# Swapping side chains on a minibinder for 2-isopropylmalate synthase

The target is 2-isopropylmalate synthase from Bacteroidota, possibly a single domain of it.

Target sequence: MQEVYQEFLKLADRKKVINDEDILLLTGEERAEKKRIKLDHLQVVSGKGVRAVASITLDIAGEKFEATASGNGPVDAGIKALKRIINREMTLQEFLIQAIAKGSDDTGKVHMQVEHQGSVYYGFSGNTDIITASIEAYIDAINKFVD

Starting binder: SRLLDRARRYFTGYIQSLFPSVSAAQGAAAFDLMIETATEVKQSRDMRRRLRELAPETYRRLRNEFGFSEQQAQFILDYMQFRIKQVIERIERQ

A model of the two together, with the target as the first chain:
């Protein structure tokens, strides 16, 4: 039996176990109709001795919405501004930032868990701007339940 | 399948957007490794334990077989684990 045929059988078996819903979850590529919310603009002002203030613009199904909020830090302000646009009950359960070790590719990564109606939804983003990555990860999570 | 091919291209594009030095062949190989890893995890009795057990070999293959740098391999491993955990969570919720 040729090795090529054995490799084909292994690939066919993996495809049988991994269904279409699994593929969508594994890529983070949401169905086109499920990526309703996109981050258009984010501006954050923070520093020592001042409250963080965020201005956010979201693109929701081709329409732009803008809000501002203050917070206990730049990410908190951004989420609060986002929540003024997205009128859903949602709670940040967990927030993890990891810097990637220095090399030619200087990228941070953010993992978020957002609770909505008793279910937990996961968001992930990588970006050289960690504040942007944080808001993108939050949006990535909420796109899984905002219709 | 067309969905699998599109997903491979999407994954490759995402990795390349973060690490421009990553080739299309490297991105495709990492995607196929993620599918392989997810398959083994789904077929296990203890999916979370199996995912942890596979991590060292997955990292080694990213580094040694596919030529990713340490930083690239660590990011891709963490990303794969995050994505596979989404599949696990859906199954556990059922």
């Amino acid at each position: 039996m040729q090795e090529v045929y054995q490799e084909f059988l292994k690939l066919a078996d993996r495809k049988k176990v991994i269904n279409d819903e699994d593929i969508l979850l594994l890529t983070g590529e949401e169905r086109a109709e499920k990526k309703r919310i996109k981050l258009d603009h984010l501006q954050v002002v923070s520093g020592k001795g001042v409250r963080a203030v965020a201005s956010i613009t979201l693109d929701i199904a081709g329409e732009k919405f803008e809000a501002t909020a203050s917070g206990n830090g730049p990410v908190d302000a951004g989420i609060k501004a986002l929540k003024r646009i997205i009128n859903r009950e949602m709670t940040l359960q967990e927030f993890l930032i990891q810097a990637i070790a220095k090399g030619s590719d200087d990228t941070g990564k953010v993992h978020m868990q957002v609770e909505h109606q008793g279910s937990v939804y996961y968001g992930f983003s990588g970006n050289t701007d960690i504040i942007t990555a944080s808001i993108e990860a939050y949006i990535d999570a909420i796109n899984k339940f905002v219709d | 399948s067309r969905l699998l091919d599109r997903a491979r291209r999407y994954f490759t594009g995402y990795i390349q957007s973060l690490f421009p030095s990553v080739s299309a062949a490297q991105g495709a190989a990492a995607f196929d490794l993620m599918i392989e890893t997810a398959t083994e995890v789904k077929q296990s009795r203890d999916m979370r334990r199996r995912l942890r057990e596979l991590a060292p070999e997955t990292y080694r293959r990213l580094r040694n077989e596919f030529g990713f740098s340490e930083q690239q391999a660590q990011f891709i491993l963490d990303y794969m684990q995050f994505r596979i955990k989404q599949v696990i969570e859906r199954i556990e919720r059922q």

All structures and binding effects here are model predictions, and none is an experimental finding.

## Ala7Asp and Gln43Leu

The first design combines Ala7Asp with Gln43Leu, and predicted affinity falls. In the starting binder, Ala7 on helix 1 rests against the target's Thr27, while Gln43 on helix 2 touches the target's Val17. The variant has no reliable pose. Putting a charge where a small methyl group packed may be costly, but either swap could be responsible.

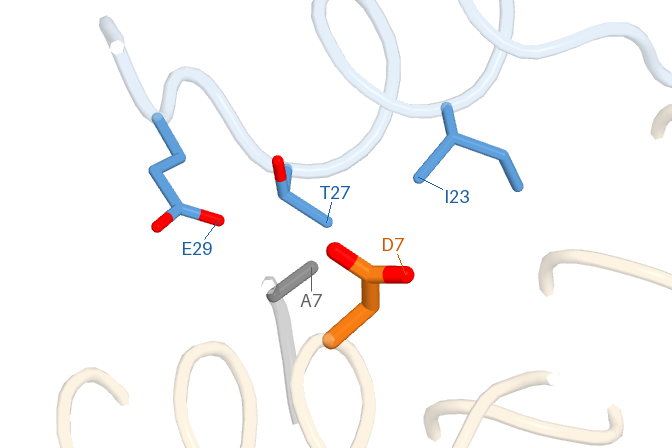
Ala7Asp beside Ile23, Thr27 and Glu29, with the old side chain in gray, the new one in orange and target residues in blue. Only one of the repeated predictions is pictured each time, with dashes for its possible hydrogen bonds; some don't hold up in repeat predictions, and the text doesn't count them.

## Arg6His and Arg90Phe

Pairing Arg6His with Arg90Phe lowers predicted affinity. Both arginines form salt bridges to the target: Arg6 with Glu29, and Arg90, on helix 4, with Glu21 and Asp22. The new complex cannot be placed with confidence. Phenylalanine is uncharged and histidine mostly so, which probably leaves those acids without partners.

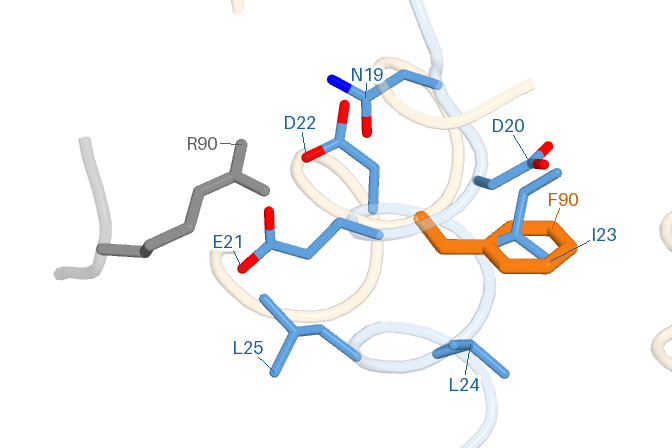
Arg90Phe near target Glu21, Asp22 and Leu25, with the variant laid onto the earlier pose.

## Gln81Met

With Gln81Met, predicted affinity holds steady. Neither side chain at this helix 4 position makes lasting contact with the target, and small contact changes elsewhere bring no net benefit. The starting binder remains the incumbent, the best design so far.

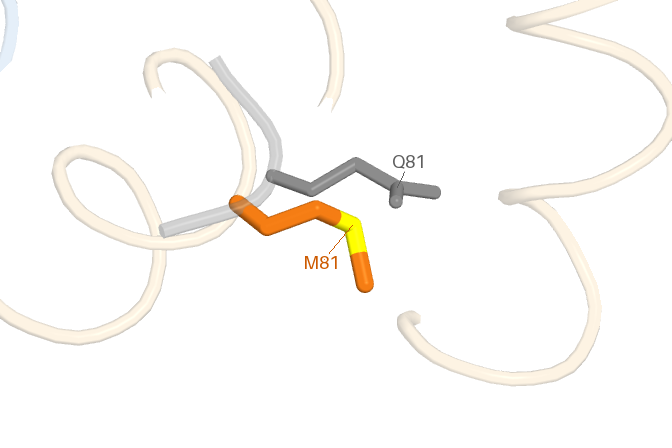
Gln81Met, with no target residue close enough to draw.

## Phe19Val and Asp78Val

Phe19Val and Asp78Val together leave predicted affinity about the same. The pose shifts, and the binder's loop residue 19 moves from the target's Asp105 to Lys109. On helix 4, position 78 gives up a salt bridge with that lysine and packs against the target's His111, Tyr122 and Phe124. The new packing may offset the lost charge pair. Neither swap is kept.

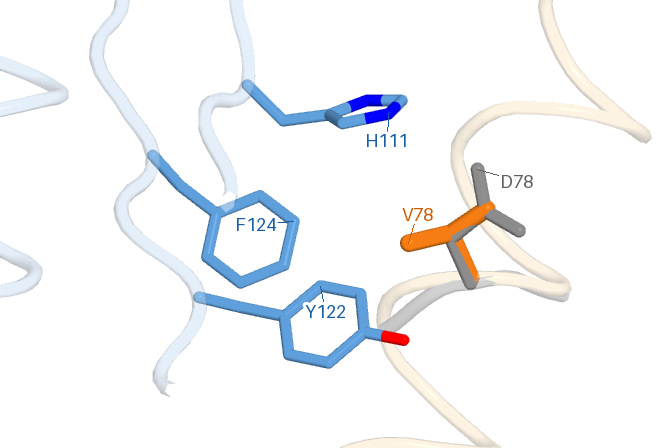
Asp78Val with target His111, Tyr122 and Phe124, the old binder laid onto the new pose.

## Tyr10Phe and Gln86Ala

Predicted affinity rises with Tyr10Phe and Gln86Ala. The binder's Tyr10 lay against Thr27 and Glu29 and hydrogen-bonded to Lys35; Phe10, lacking the hydroxyl, touches the target's Gly28. On helix 4, Gln86 reached the target's Leu25 and Tyr122, whereas Ala86 keeps only Leu25.

The pose shifts too, bringing binder Phe19 onto target Ile100 and binder Phe75 onto target Gln98. Trimming these polar groups may let the binder settle better, though neither swap can take the credit alone. This design becomes the incumbent.

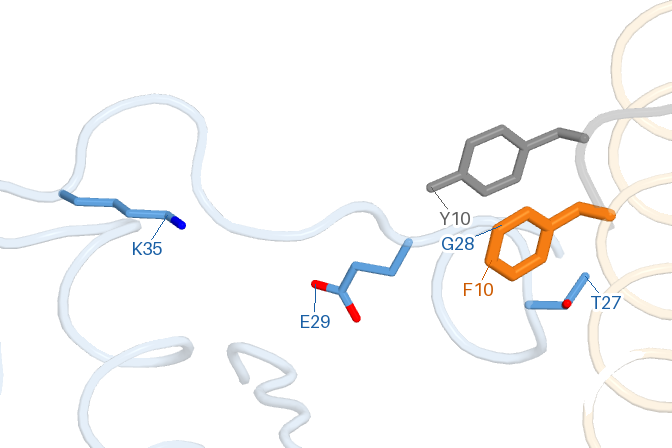
Tyr10Phe among target Thr27, Gly28, Glu29 and Lys35.

## Val87Ala

Val87Ala brings predicted affinity down. In the incumbent, this helix 4 valine nestles against the target's Asp22, Leu25 and Leu26. Alanine only grazes Leu25, and the binder's neighboring Ala86 loses its contact with that leucine. The valine's branched side chain seems to fill a space that alanine cannot.

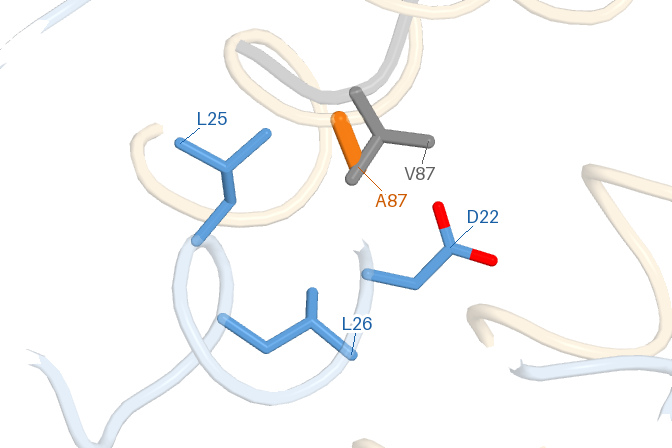
Val87Ala facing target Asp22, Leu25 and Leu26.

## Phe19Val and Lys42His

When Phe19Val is joined by Lys42His, predicted affinity falls. The binder's Val19 hardly reaches the target's Ile100, where phenylalanine packed. On helix 2, Lys42 forms a salt bridge with the target's Asp22 and a hydrogen bond to the backbone of Val17; histidine makes neither and touches Ile18 instead. Nearby, the binder's Glu36 and Thr39 lose packing too. Both swaps give something up, so both may contribute.

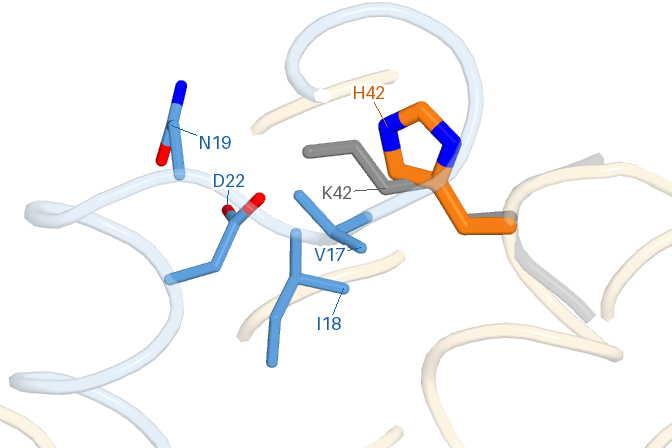
Lys42His beside target Val17, Ile18 and Asp22.

## Leu3Asn

Leu3Asn makes little difference to predicted affinity. Leu3, at the start of helix 1, lies against the target's Asp20, Ile23 and Leu24, while asparagine only brushes the first two. Contacts along helix 2 reshuffle as well. This packing appears dispensable, but nothing is gained, so the incumbent stays.

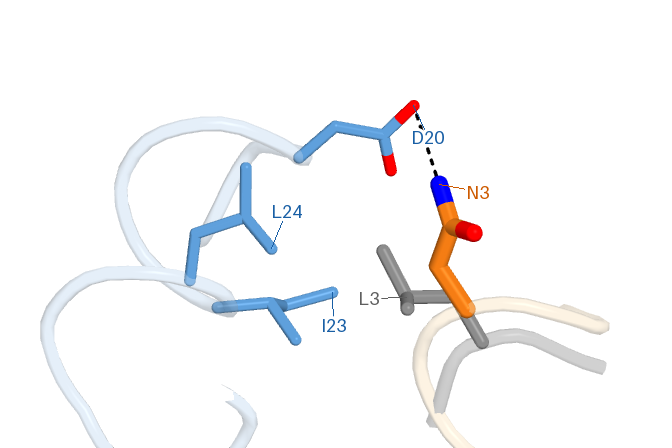
Leu3Asn near target Asp20, Ile23 and Leu24.

## Lys42Tyr

Predicted affinity drops with Lys42Tyr, and no dependable pose emerges. This time the binder's lysine is changed alone. Like histidine, tyrosine puts a ring in place of a flexible, positively charged chain. Both results suggest that the target's Asp22 and Val17 backbone are better served by lysine's amino group.

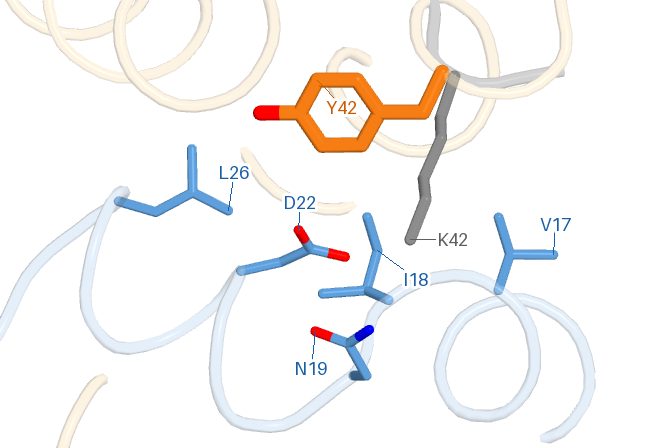
Lys42Tyr near target Val17, Asp22 and Leu26, with the variant laid onto the earlier pose.

## Arg83Glu

Arg83Glu sends predicted affinity sharply down. The incumbent's Arg83, on helix 4, hydrogen-bonds to the backbone of the target's Leu25 and packs against Leu26 and Tyr122. The variant's placement is uncertain. Glutamate is shorter and cannot donate a hydrogen bond to a backbone carbonyl, and its negative charge probably suits this acid-rich stretch of the target poorly.

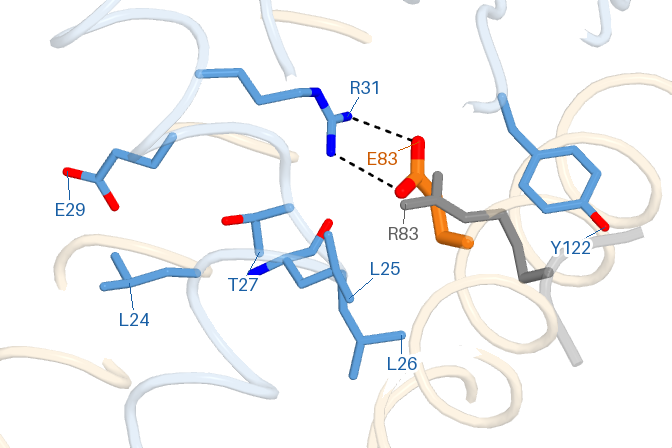
Arg83Glu with target Leu25, Leu26, Glu29 and Tyr122.

## Tyr14Ser

With Tyr14Ser, predicted affinity falls steeply. Tyr14 extends from helix 1 to the target's His111, both packing against it and hydrogen-bonding to it. The serine design yields no trustworthy pose. Serine keeps a hydroxyl, but it likely cannot reach the histidine, and it has no ring to pack with.

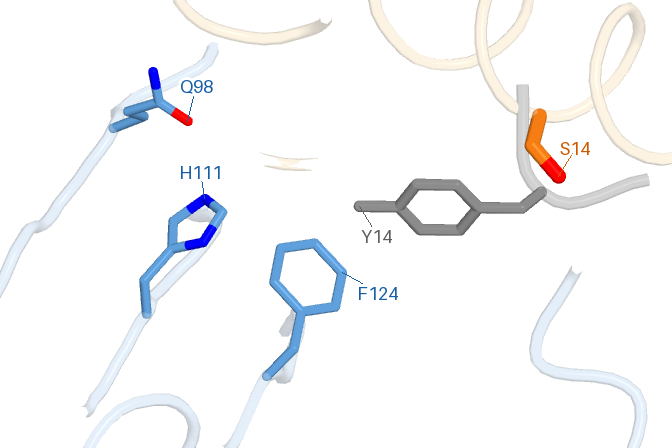
Tyr14Ser facing target Gln98, His111 and Phe124.

## Val87Arg

The fall in predicted affinity is large for Val87Arg, which leaves the pose unresolved. The target's Asp22 might look like a partner for arginine, but the binder's valine also packs against Leu25 and Leu26. Taken with the alanine result, this suggests a snug, greasy site: alanine underfills it, while arginine is too long and too polar.

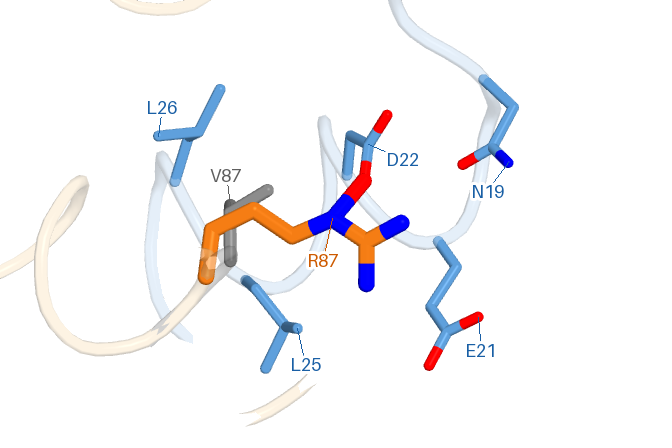
Val87Arg among target Glu21, Asp22, Leu25 and Leu26.

## Tyr14Thr and Lys85Arg

Combining Tyr14Thr with Lys85Arg reduces predicted affinity, again without a reliable pose. Threonine, like serine, is probably too short to replace tyrosine against the target's His111. Lys85, on helix 4, only skims the target's Glu94, and arginine preserves its charge. Position 14 is the likelier cause, although this pair cannot establish that.

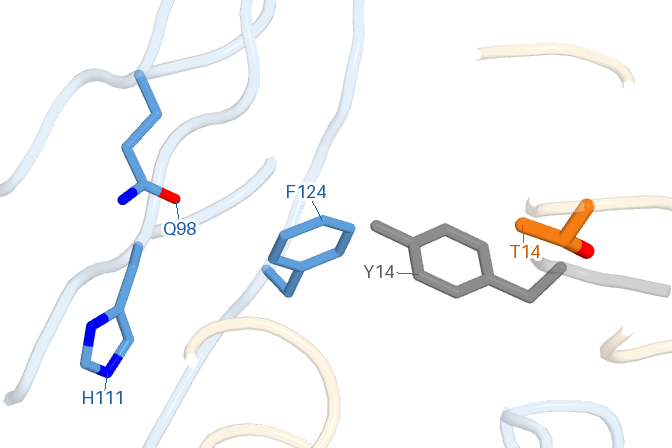
Tyr14Thr near target Gln98, His111 and Phe124.

## Glu36Asn and Phe82Ala

Predicted affinity declines with Glu36Asn and Phe82Ala. The binder's Glu36 rests against the target's Arg14. Phe82, on helix 4, covers a broad patch of the target's strands, including Leu96, His111, Gln113 and Tyr122. The variant cannot be positioned confidently. Losing the ring plausibly leaves a cavity, though removing a negative charge near Arg14 may also matter.

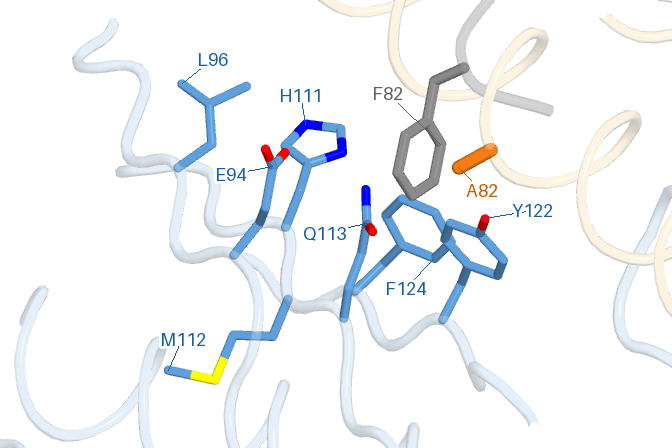
Phe82Ala over target Leu96, His111, Gln113 and Tyr122.

## Glu89Val

Glu89Val raises predicted affinity. Near the end of helix 4, Glu89 touches the target's Gln93 but sits close to the like charge of Glu94. Valine keeps the Gln93 contact and adds packing against the target's Glu115 and Val120, while the binder's Lys85 gains a salt bridge with Glu94. Relief of repulsion and better nonpolar contact probably both help, even as binder Phe75 loses its backbone hydrogen bond to target Gln98. This is the new incumbent.

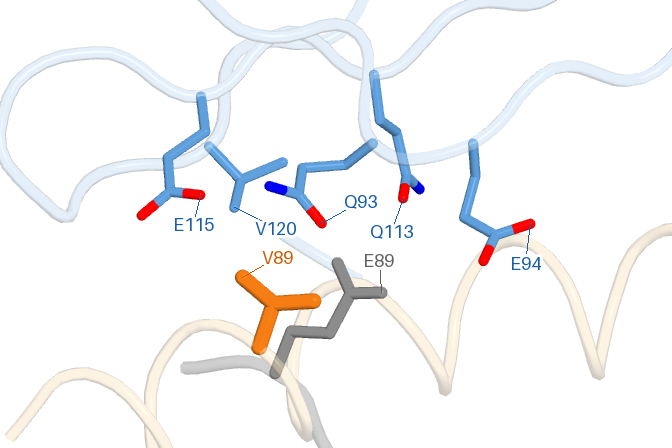
Glu89Val beside target Gln93, Glu94, Glu115 and Val120.

## Arg52Glu and Phe75Val

Arg52Glu and Phe75Val together produce a large rise in predicted affinity. Position 52, on helix 3, has no persistent target contact before or after. On helix 4, Phe75 packed against the target's Gln98, and Val75 instead hydrogen-bonds to it through the backbone. The binder's Tyr14 also gains packing on target Lys109.

A smaller side chain may let the helix seat better, but these modest contact changes do not explain the size of the gain, and neither swap is tested alone. Both pass into the incumbent.

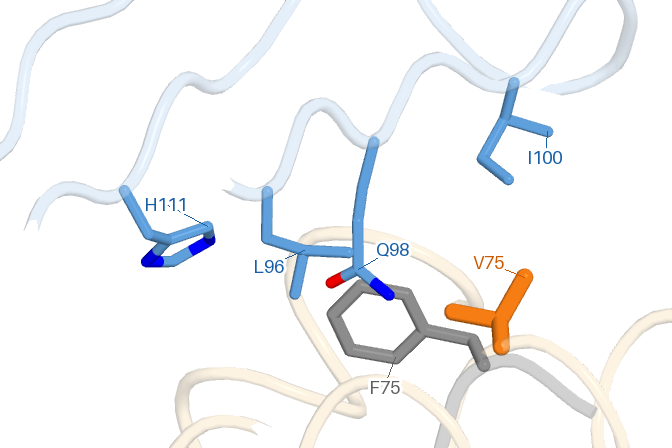
Phe75Val near target Leu96, Gln98, Ile100 and His111.

## Phe10Tyr and Phe82Tyr

Adding hydroxyls through Phe10Tyr and Phe82Tyr makes predicted affinity plunge. The pose shifts, and binder residue 10 goes from grazing the target's Thr27 and Glu29 to packing on Thr27. Residue 82 leaves most of its broad patch, lying against the target's Tyr122 and Phe124 and hydrogen-bonding to Lys144 and the Tyr122 backbone. The binder's Tyr14 loses its hold on target Gln98 and Lys109. The original site of Phe82 may have no room for a hydroxyl, though the swap at position 10 could share the blame.

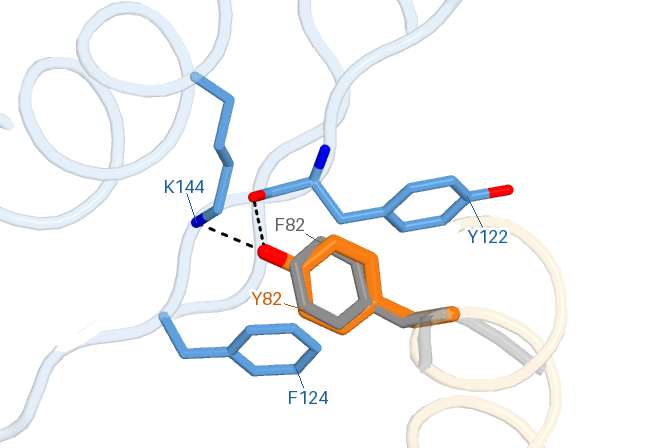
Phe82Tyr with target Tyr122, Phe124 and Lys144, the old binder laid onto the new pose.

## The final design

The best design carries Tyr10Phe, Arg52Glu, Phe75Val, Gln86Ala and Glu89Val. Its predicted affinity is far above that of the starting binder, and its interface is modelled with confidence.

Final binder: SRLLDRARRFFTGYIQSLFPSVSAAQGAAAFDLMIETATEVKQSRDMRRRLEELAPETYRRLRNEFGFSEQQAQVILDYMQFRIKAVIVRIERQ

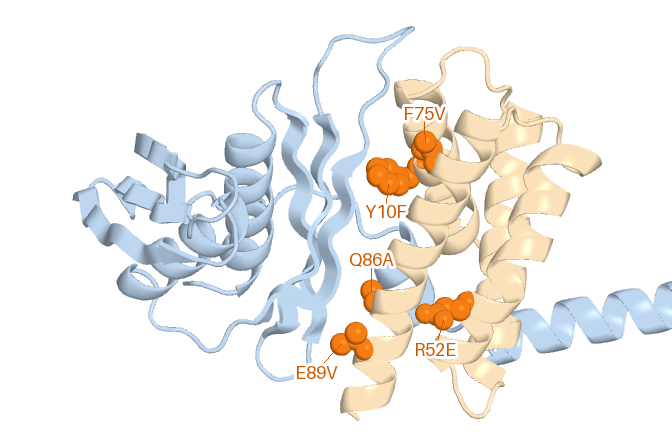
The final complex, with the target in pale blue, the binder in pale orange and side chains that differ from the start as orange spheres.

## What this target wants from a binder

Against the target's helical patch, the predictions favor a compact hydrophobic residue at binder position 87, with valine meeting Leu25 and Leu26. Long, positively charged side chains belong around it: Lys42 for the target's Asp22 and Val17 backbone, and Arg83 for the Leu25 backbone. Arg90, paired with target Glu21, also looks worth keeping, although it is only tested alongside another swap.

Against the target's strands, the predictions favor aromatic rings from the binder: Tyr14 reaching His111 and, on evidence from paired swaps, Phe82 covering Leu96, His111 and Tyr122. Binder position 89 does better with valine than with an acid beside the target's Glu94. Phe10 with Ala86, and Glu52 with Val75, are supported only as pairs, while binder positions 3 and 81 tolerate the swaps tried.

The predictions argue against shortening the binder's Tyr14, putting a ring at 42, placing a negative charge at 83 or 89, and either shrinking Val87 or making it long and charged. More tentatively, they disfavor both trimming Phe82 and giving it a hydroxyl.